Antibody variants against an EfeO-type cupredoxin-like protein

The target is an EfeO-type cupredoxin-like domain-containing protein from Pseudomonadota: MKKFLLLPLLLSASLPALADTPTFEITIKDHQFNPAHLEIPAHQQVKLVVKNLDDTAEEFEGEDFHAEKVVAGNSQITVLVGPFGPGEFEFFGEFHEDTAQGSLIVK

The starting Fv, with its heavy chain (HC) and light chain (LC) each numbered sequentially: VH: QITLKESGPTLVKPTQTLTLTCTFSGFSLSTTEVIFSWIRQPPGKALEWLASIYSSDRTKNNPSLKSRLTVTKDTSKNQVVLTMTNMDPVDTATYYCARTQPSGKDLTGLDVWGQGTLVTVSS VL: DIQMTQSPSSLSTSVGDRVTITCRASQGIQNVLAWYQQKPGKAPKLLIYATSKLQSGVASRFSGSGSGTDFTFTISSLQPEDVATYFCQQIQERPVTFGQGTKLEIK

In silico complex, binder last:
């Protein structure tokens, strides 16, 4: 019986864009984003780390960059954004939209 | 006691538009943290999420059905309404409305369901 | 999209036995996983949310655990009224997806 050793595909080299992807942080505290207006570079994919410092769940929403992710209290999520040309792209917290508002300022 | 109840036609012809109403009681839509969802289950098959509507009236639709679905709320009647266009026999299913709410740091999942209504799409 | 794969697809066991059902997510999720019971001709009933939290009014023989991609639902001592289909749900991101279900029967 011929034994095939199926070597698992090494995926560590398959993520070159993530190795060079700049990372930005947004925090949620008292149902507000900090910073509320975040500058990111144009024509480049970026990684957003959204840290929820409140004790309650939130849903991070950015329609123009297709973010619709739940973040539990005292937890965080990662969102990949772009690349985009220059502009301003709104985001908000779906559960506290009257206070949790902000934007990405792409330059 | 919190209840949800689906109402609408049980038989629809192909290409017609389905309108289903979810009537709720035992709580108020003034609660900003309640999410209503429409979910269907074809006979003998898995559940499929169709759409949700948030306290803000913002809606999210399953991308596989995107432009066929519209969800609205009528706060004066305690109703959430699903409209689904261009019905086809493959859309035959039991249709449910359900709700989700925050609980502490978490979301509860779908903690209250309607009884469901079977909608058959046939000539 | 996050796919949820349950195993086993069906299970037959005896009253008093311990029952274990697993759900695997195609991507890691942050404890926004729920378990439901559905009896024939009835709407689903929420049993467990946030991976391990027991819904109000649900018997303590039901429990959930897991993290990342692997989640487990347990009935510590099967009762006759537990004959049903059980399935998981993720709400980490849209589209919201469900496991295909596990049909539980008594020998």
């Amino acid at each position: 019986m011929k034994k095939f050793l199926l070597l698992p595909l090494l995926l560590s080299a398959s993520l070159p864009a993530l190795a060079d992807t700049p990372t930005f942080e947004i925090t949620i505290k008292d149902h507000q984003f900090n910073p509320a207006h975040l500058e990111i570079p144009a024509h480049q994919q970026v990684k957003l780390v959204v840290k929820n410092l409140d004790d309650t769940a939130e849903e991070f929403e950015g329609e123009d960059f297709h973010a619709e992710k739940v973040v539990a209290g005292n937890s965080q999520i990662t969102v990949l954004v772009g690349p985009f040309g220059p502009g301003e792209f709104e985001f908000f917290g779906e559960f506290h939209e009257d206070t949790a508002q902000g934007s990405l300022i792409v330059k | 006691q919190i209840t949800l109840k689906e109402s609408g036609p049980t038989l629809v012809k192909p290409t017609q538009t389905l309108t289903l109403t979810c009537t709720f009681s035992g709580f108020s839509l003034s609660t900003t943290e309640v999410i209503f969802s429409w979910i269907r289950q074809p006979p003998g098959k898995a559940l499929e999420w169709l759409a949700s509507i948030y306290s803000s009236d913002r809606t999210k639709n399953n991308p596989s059905l995107k432009s066929r679905l519209t969800v609205t709320k009528d706060t004066s009647k305690n109703q959430v309404v699903l409209t689904m266009t261009n019905m086809d026999p493959v859309d035959t299913a039991t249709y449910y409305c359900a709700r989700t709410q925050p609980s502490g740091k978490d979301l509860t999942g779908l903690d209250v369901w309607g009884q469901g209504t079977l909608v058959t799409v046939s000539s | 999209d996050i796919q949820m794969t349950q195993s086993p697809s069906s299970l037959s066991t005896s009253v008093g036995d311990r029952v274990t059902i697993t759900c695997r997510a195609s991507q890691g999720i942050q404890n926004v996983l729920a378990w439901y019971q559905q009896k024939p001709g009835k709407a689903p009933k929420l049993l467990i949310y946030a991976t391990s939290k027991l819904q109000s009014g649900v018997a303590s023989r039901f429990s959930g655990s897991g993290s990342g991609t692997d989640f487990t639902f347990t009935i510590s001592s099967l009762q006759p009224e537990d004959v049903a289909t059980y399935f998981c749900q993720q709400i980490q991101e849209r589209p919201v997806t469900f496991g295909q279900g596990t049909k539980l029967e008594i020998k």

Binding has not been measured, and every structure and outcome here is a computed prediction.

1. What does LC R94->Y do to the starting design? Predicted affinity is lower, so arginine stays. In CDR-L3, it forms a salt bridge with target E59 and lies against target E68, whereas the mutant cannot be placed on the target with confidence. A neutral ring is probably a poor substitute for a positive charge beside these glutamates.

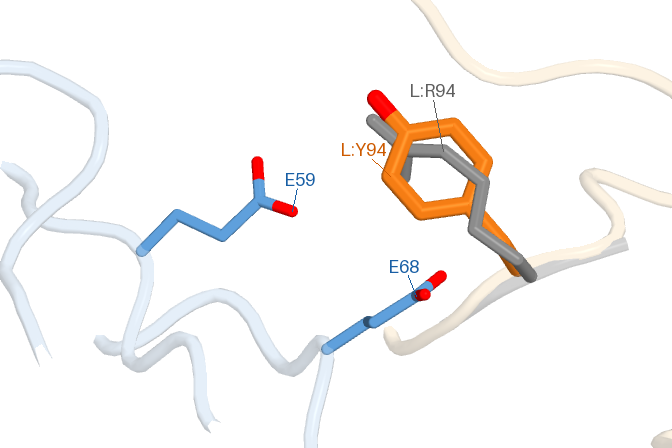
LC R94->Y near target E59 and E68, with the old side chain in gray, the new one in orange and target residues in blue. The close-ups each come from a single predicted structure, whose polar contacts are dashed; the discussion ignores those that don't recur across predictions.

2. How does HC P102->A, in CDR-H3, fare? It comes out ahead in the prediction and becomes the working design. Neither residue touches the target steadily in this comparison, but HC E33 gains a contact with target F95. Removing proline's backbone constraint may let the loops settle differently, though the contacts do not establish this.

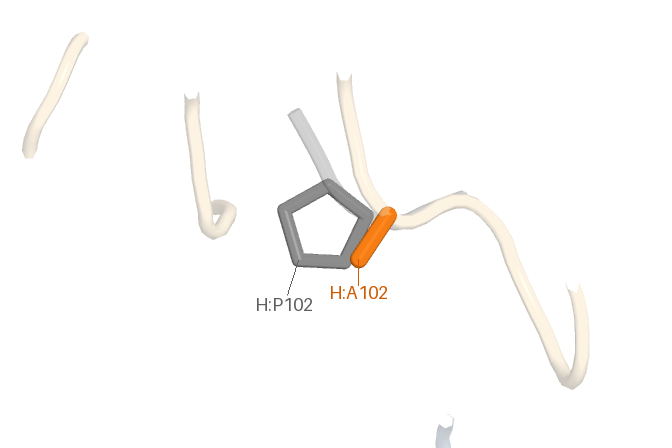
HC P102->A, with no target residue close enough to be drawn.

3. What follows from HC Y54->K, in CDR-H2? Computed binding goes down, and tyrosine is kept. It hydrogen bonds to target E59 and rests against target E59, E94 and F95. Lysine still touches the latter two, adding a salt bridge to E94 and a hydrogen bond to its backbone. However, it leaves E59, and HC S56 loses its hydrogen bond to target E94. The added charge apparently fails to cover these losses.

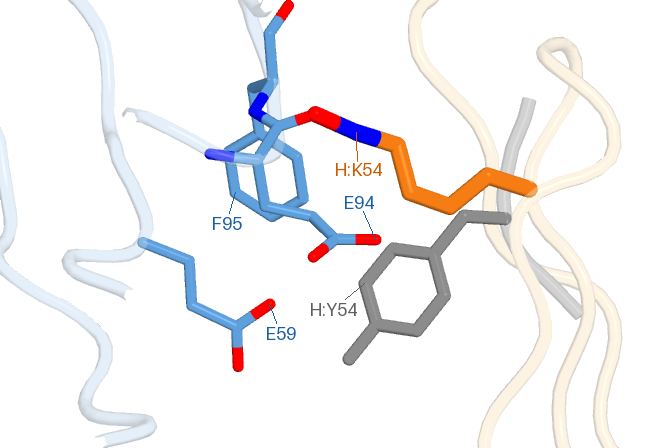
HC Y54->K beside target E59, E94 and F95.

4. Where does HC K105->F leave the design? It falls behind in the prediction and is set aside. The CDR-H3 lysine lies against target G73, and their backbones share a hydrogen bond. Phenylalanine could make that bond in principle, so its bulk or lack of charge may be the difficulty. With no reliable model of the bound mutant, the cause remains open.

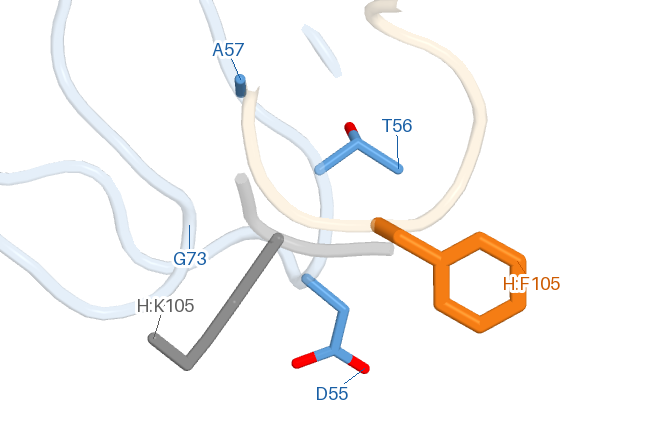
HC K105->F, laid onto the earlier design's pose, near target D55, T56, A57 and G73.

5. What is the effect of HC R58->Q? Predicted affinity is far lower, and the working design stands. This CDR-H2 arginine forms salt bridges with target E94 and E97 and leans on target F92, while the mutant's placement is uncertain. Glutamine is shorter and uncharged, so it probably cannot hold this acidic loop in the same way.

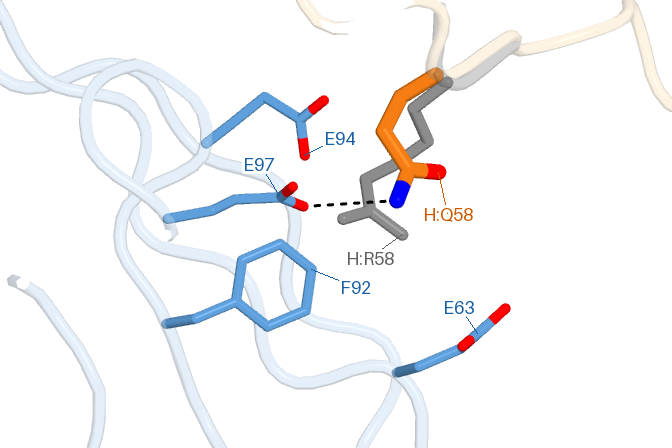
HC R58->Q with target E63, F92, E94 and E97.

6. How does LC V32->F, in CDR-L1, compare? Computed binding goes up sharply, and the replacement joins HC A102 in the working design. Valine reaches only target V70, while phenylalanine spans target V70, V71 and A72. Nearby, LC Q92 gains contacts with target K69 and V70, and LC Q30 trades contact with target I77 for a hydrogen bond to the backbone of target Q76. The ring seems to cover this hydrophobic stretch more fully and help seat its neighbours.

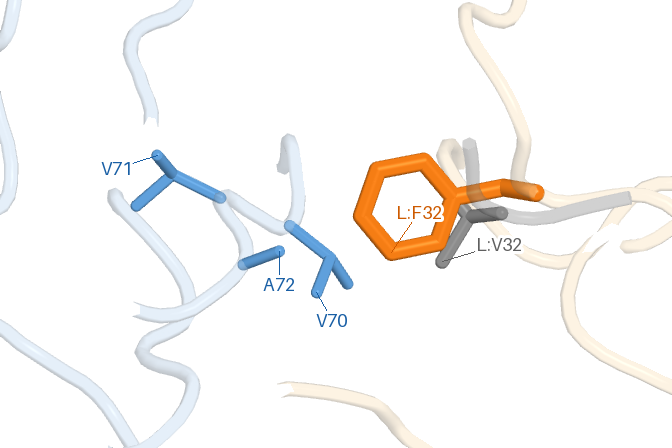
LC V32->F alongside target V70, V71 and A72.

7. What happens with HC D106->Y, in CDR-H3? Predicted affinity is higher, so this mutant becomes the working design. Aspartate only grazes target A72, whereas tyrosine settles against it. An aromatic ring is probably a better partner for alanine's methyl group than a carboxylate, which is costly to withdraw from water.

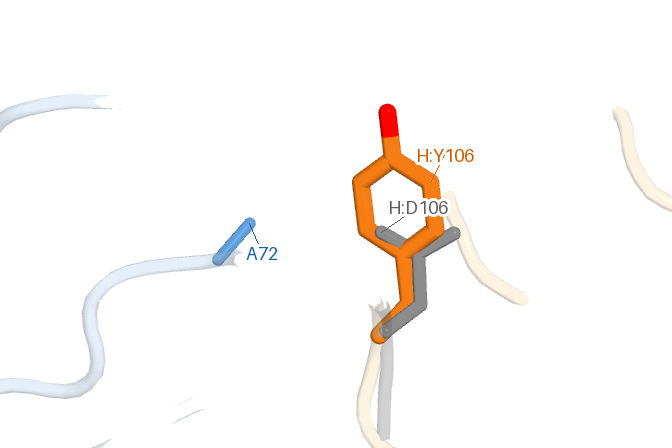
HC D106->Y next to target A72.

8. Does HC Y54->H change the result? It comes out behind in the prediction and is not kept. Histidine touches target F95 but gives up tyrosine's contacts with target E59 and E94, including the E59 hydrogen bond. HC S56 also loses its bond to target E94. The smaller ring is likely too short to reach E59.

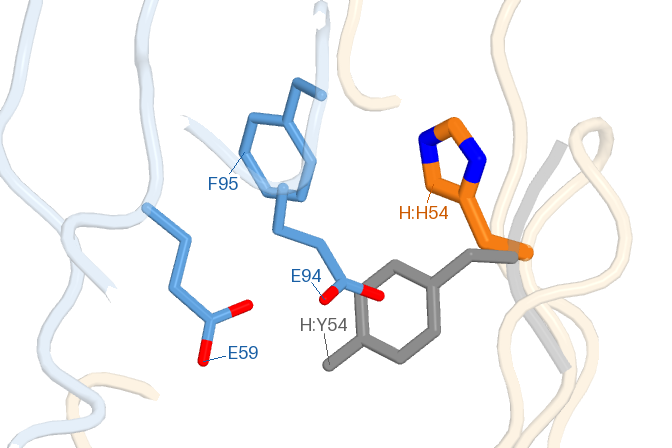
HC Y54->H with target E59, E94 and F95.

9. What does HC I35->L, in CDR-H1, bring? Computed binding is about the same, and isoleucine stays. It touches target F95, while leucine makes no consistent contact. The hydrogen bond from HC S56 to target E94 disappears too. Neither interaction seems essential, which points to the lost target E59 contact as the likelier problem in the HC 54 mutants.

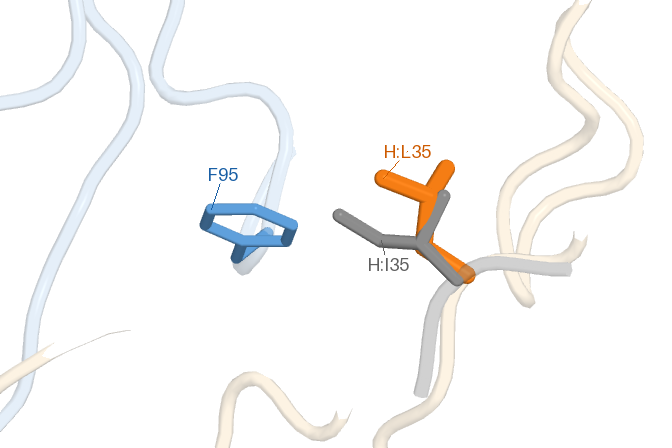
HC I35->L near target F95.

10. How does the design respond to HC Y54->W? Predicted affinity is lower, leaving the working design unchanged. Tryptophan preserves the packing against target E94 and F95, but the contact with target E59 and the HC S56 hydrogen bond are both gone. Aromatic surface alone appears insufficient without tyrosine's well-placed hydroxyl.

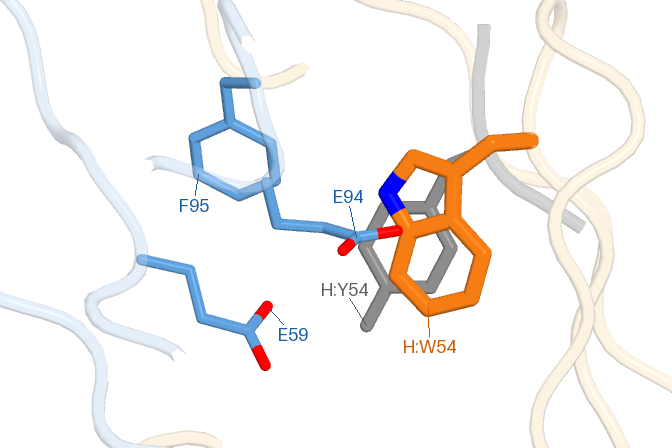
HC Y54->W beside target E59, E94 and F95.

11. What does HC Y54->K do now that LC F32 and HC Y106 are present? Computed binding again goes down, and tyrosine remains. Lysine forms salt bridges with target E94 and E97 and bonds to the E94 backbone, but touches neither target E59 nor F95. Hydrogen bonds from HC S56 to target E94 and from the HC K105 side chain to the target G73 backbone are lost. Even this wider charge pairing seems unable to replace what tyrosine supplies.

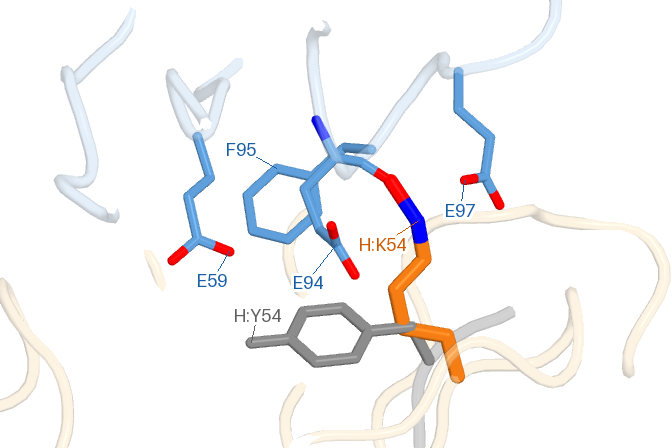
HC Y54->K among target E59, E94, F95 and E97.

12. Where does LC F32->I rank? It lands far behind in the prediction, so phenylalanine is retained. Isoleucine touches target V70 but misses V71 and A72. LC Q92 also loses its packing against target V70, and HC K105 its side-chain bond to target G73. Being hydrophobic is apparently not enough without the ring's reach.

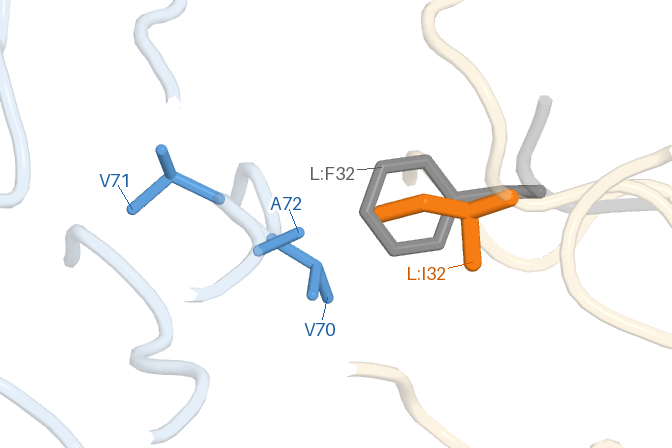
LC F32->I with target V70, V71 and A72.

13. What about LC F32->L? Predicted affinity is far lower, and the mutant is dropped. Leucine likewise shrinks the contact to target V70. HC K105 and LC Q30 lose their side-chain bonds to the backbones of target G73 and Q76, respectively, and LC Q92 comes away from target K69. Valine, isoleucine and leucine all cover the same small area, suggesting that this site needs a broad, flat side chain.

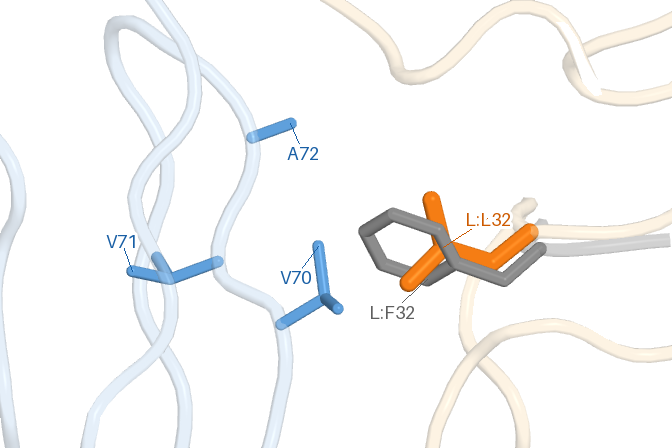
LC F32->L near target V70, V71 and A72.

14. What comes of LC Q92->I, in CDR-L3? Computed binding goes down steeply, so glutamine stays. It lies against target K69 and V70 and hydrogen bonds to the V70 backbone through both its own backbone and its side chain. Isoleucine keeps the K69 contact and the bond between backbones, but loses the V70 packing and has no amide for the other bond. HC K105 also loses its side-chain bond to target G73. The exposed backbone of this target strand probably calls for a polar partner.

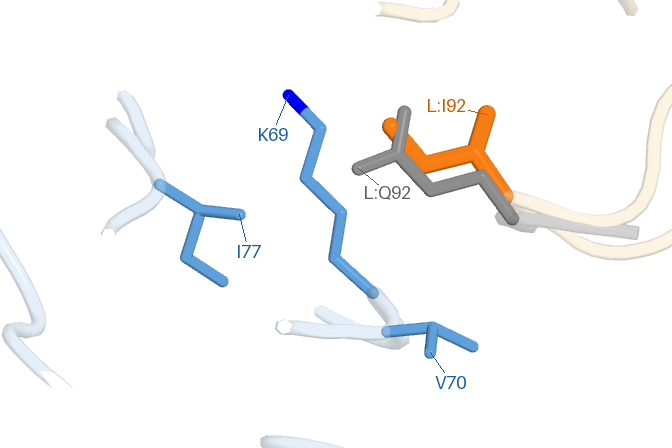
LC Q92->I beside target K69, V70 and I77.

15. How does HC Y54->R perform? It comes out behind in the prediction and is not carried forward. Arginine touches target E94 and F95, with a salt bridge to E94 and a bond to its backbone. It misses target E59, however, and the side-chain bonds from HC S56 to target E94 and from HC K105 to target G73 vanish. As with lysine, pairing with E94 seems a poor trade for E59.

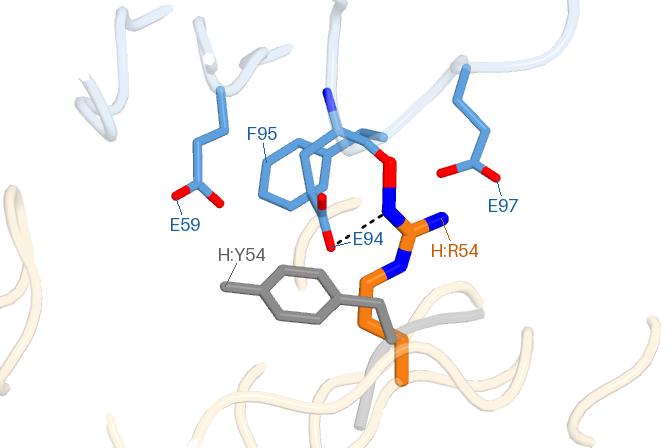
HC Y54->R among target E59, E94, F95 and E97.

16. What is the outcome of HC Y54->N? Predicted affinity is lower, and tyrosine keeps its place. Asparagine hydrogen bonds to the side chain and backbone of target E94 but leaves target E59 and F95. HC S56 loses its bond to target E94, and LC R94 its contact with target E68. A small polar side chain presumably cannot span the site as tyrosine does.

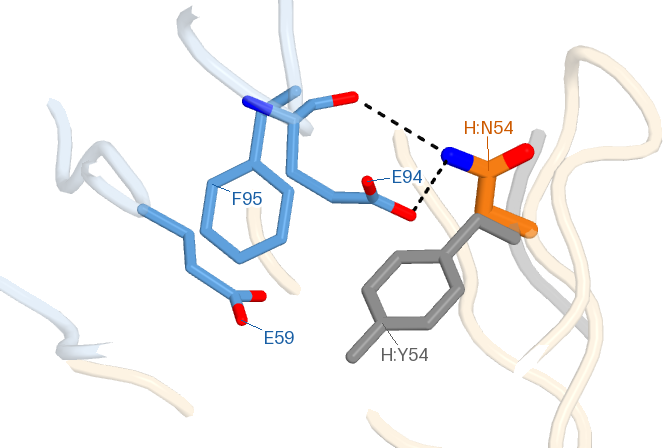
HC Y54->N with target E59, E94 and F95.

The best design overall is HC P102->A / HC D106->Y / LC V32->F, with a confidently modelled interface and far higher predicted affinity than the start: VH: QITLKESGPTLVKPTQTLTLTCTFSGFSLSTTEVIFSWIRQPPGKALEWLASIYSSDRTKNNPSLKSRLTVTKDTSKNQVVLTMTNMDPVDTATYYCARTQASGKYLTGLDVWGQGTLVTVSS VL: DIQMTQSPSSLSTSVGDRVTITCRASQGIQNFLAWYQQKPGKAPKLLIYATSKLQSGVASRFSGSGSGTDFTFTISSLQPEDVATYFCQQIQERPVTFGQGTKLEIK

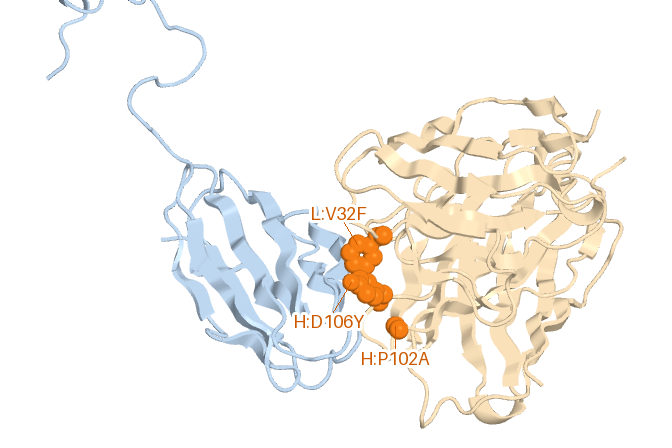
The whole final complex, with the target in pale blue, the binder in pale orange and the side chains that differ from the start as orange spheres.

Along target V70 to A72, the predictions favor aromatic rings: phenylalanine at LC 32, which gives the largest computed gain, and tyrosine at HC 106. They also favor glutamine at LC 92, bonded to the target V70 backbone, lysine at HC 105 beside target G73, and alanine over proline at HC 102, which touches target F95 in the final model.

On the acidic surface, they favor arginine at HC 58, facing target E63, E94 and E97, and at LC 94, facing target E59. HC K60 adds further modelled salt bridges but is untested. Positive charge does not help everywhere: HC 54 does best with tyrosine, the only residue tried there that bonds to target E59 while resting on E94 and F95.

HC 35 tolerates leucine as well as isoleucine. The predictions argue against neutral replacements for HC R58 or LC R94, replacing HC Y54, phenylalanine at HC 105, and branched aliphatic side chains at LC 32 or LC 92.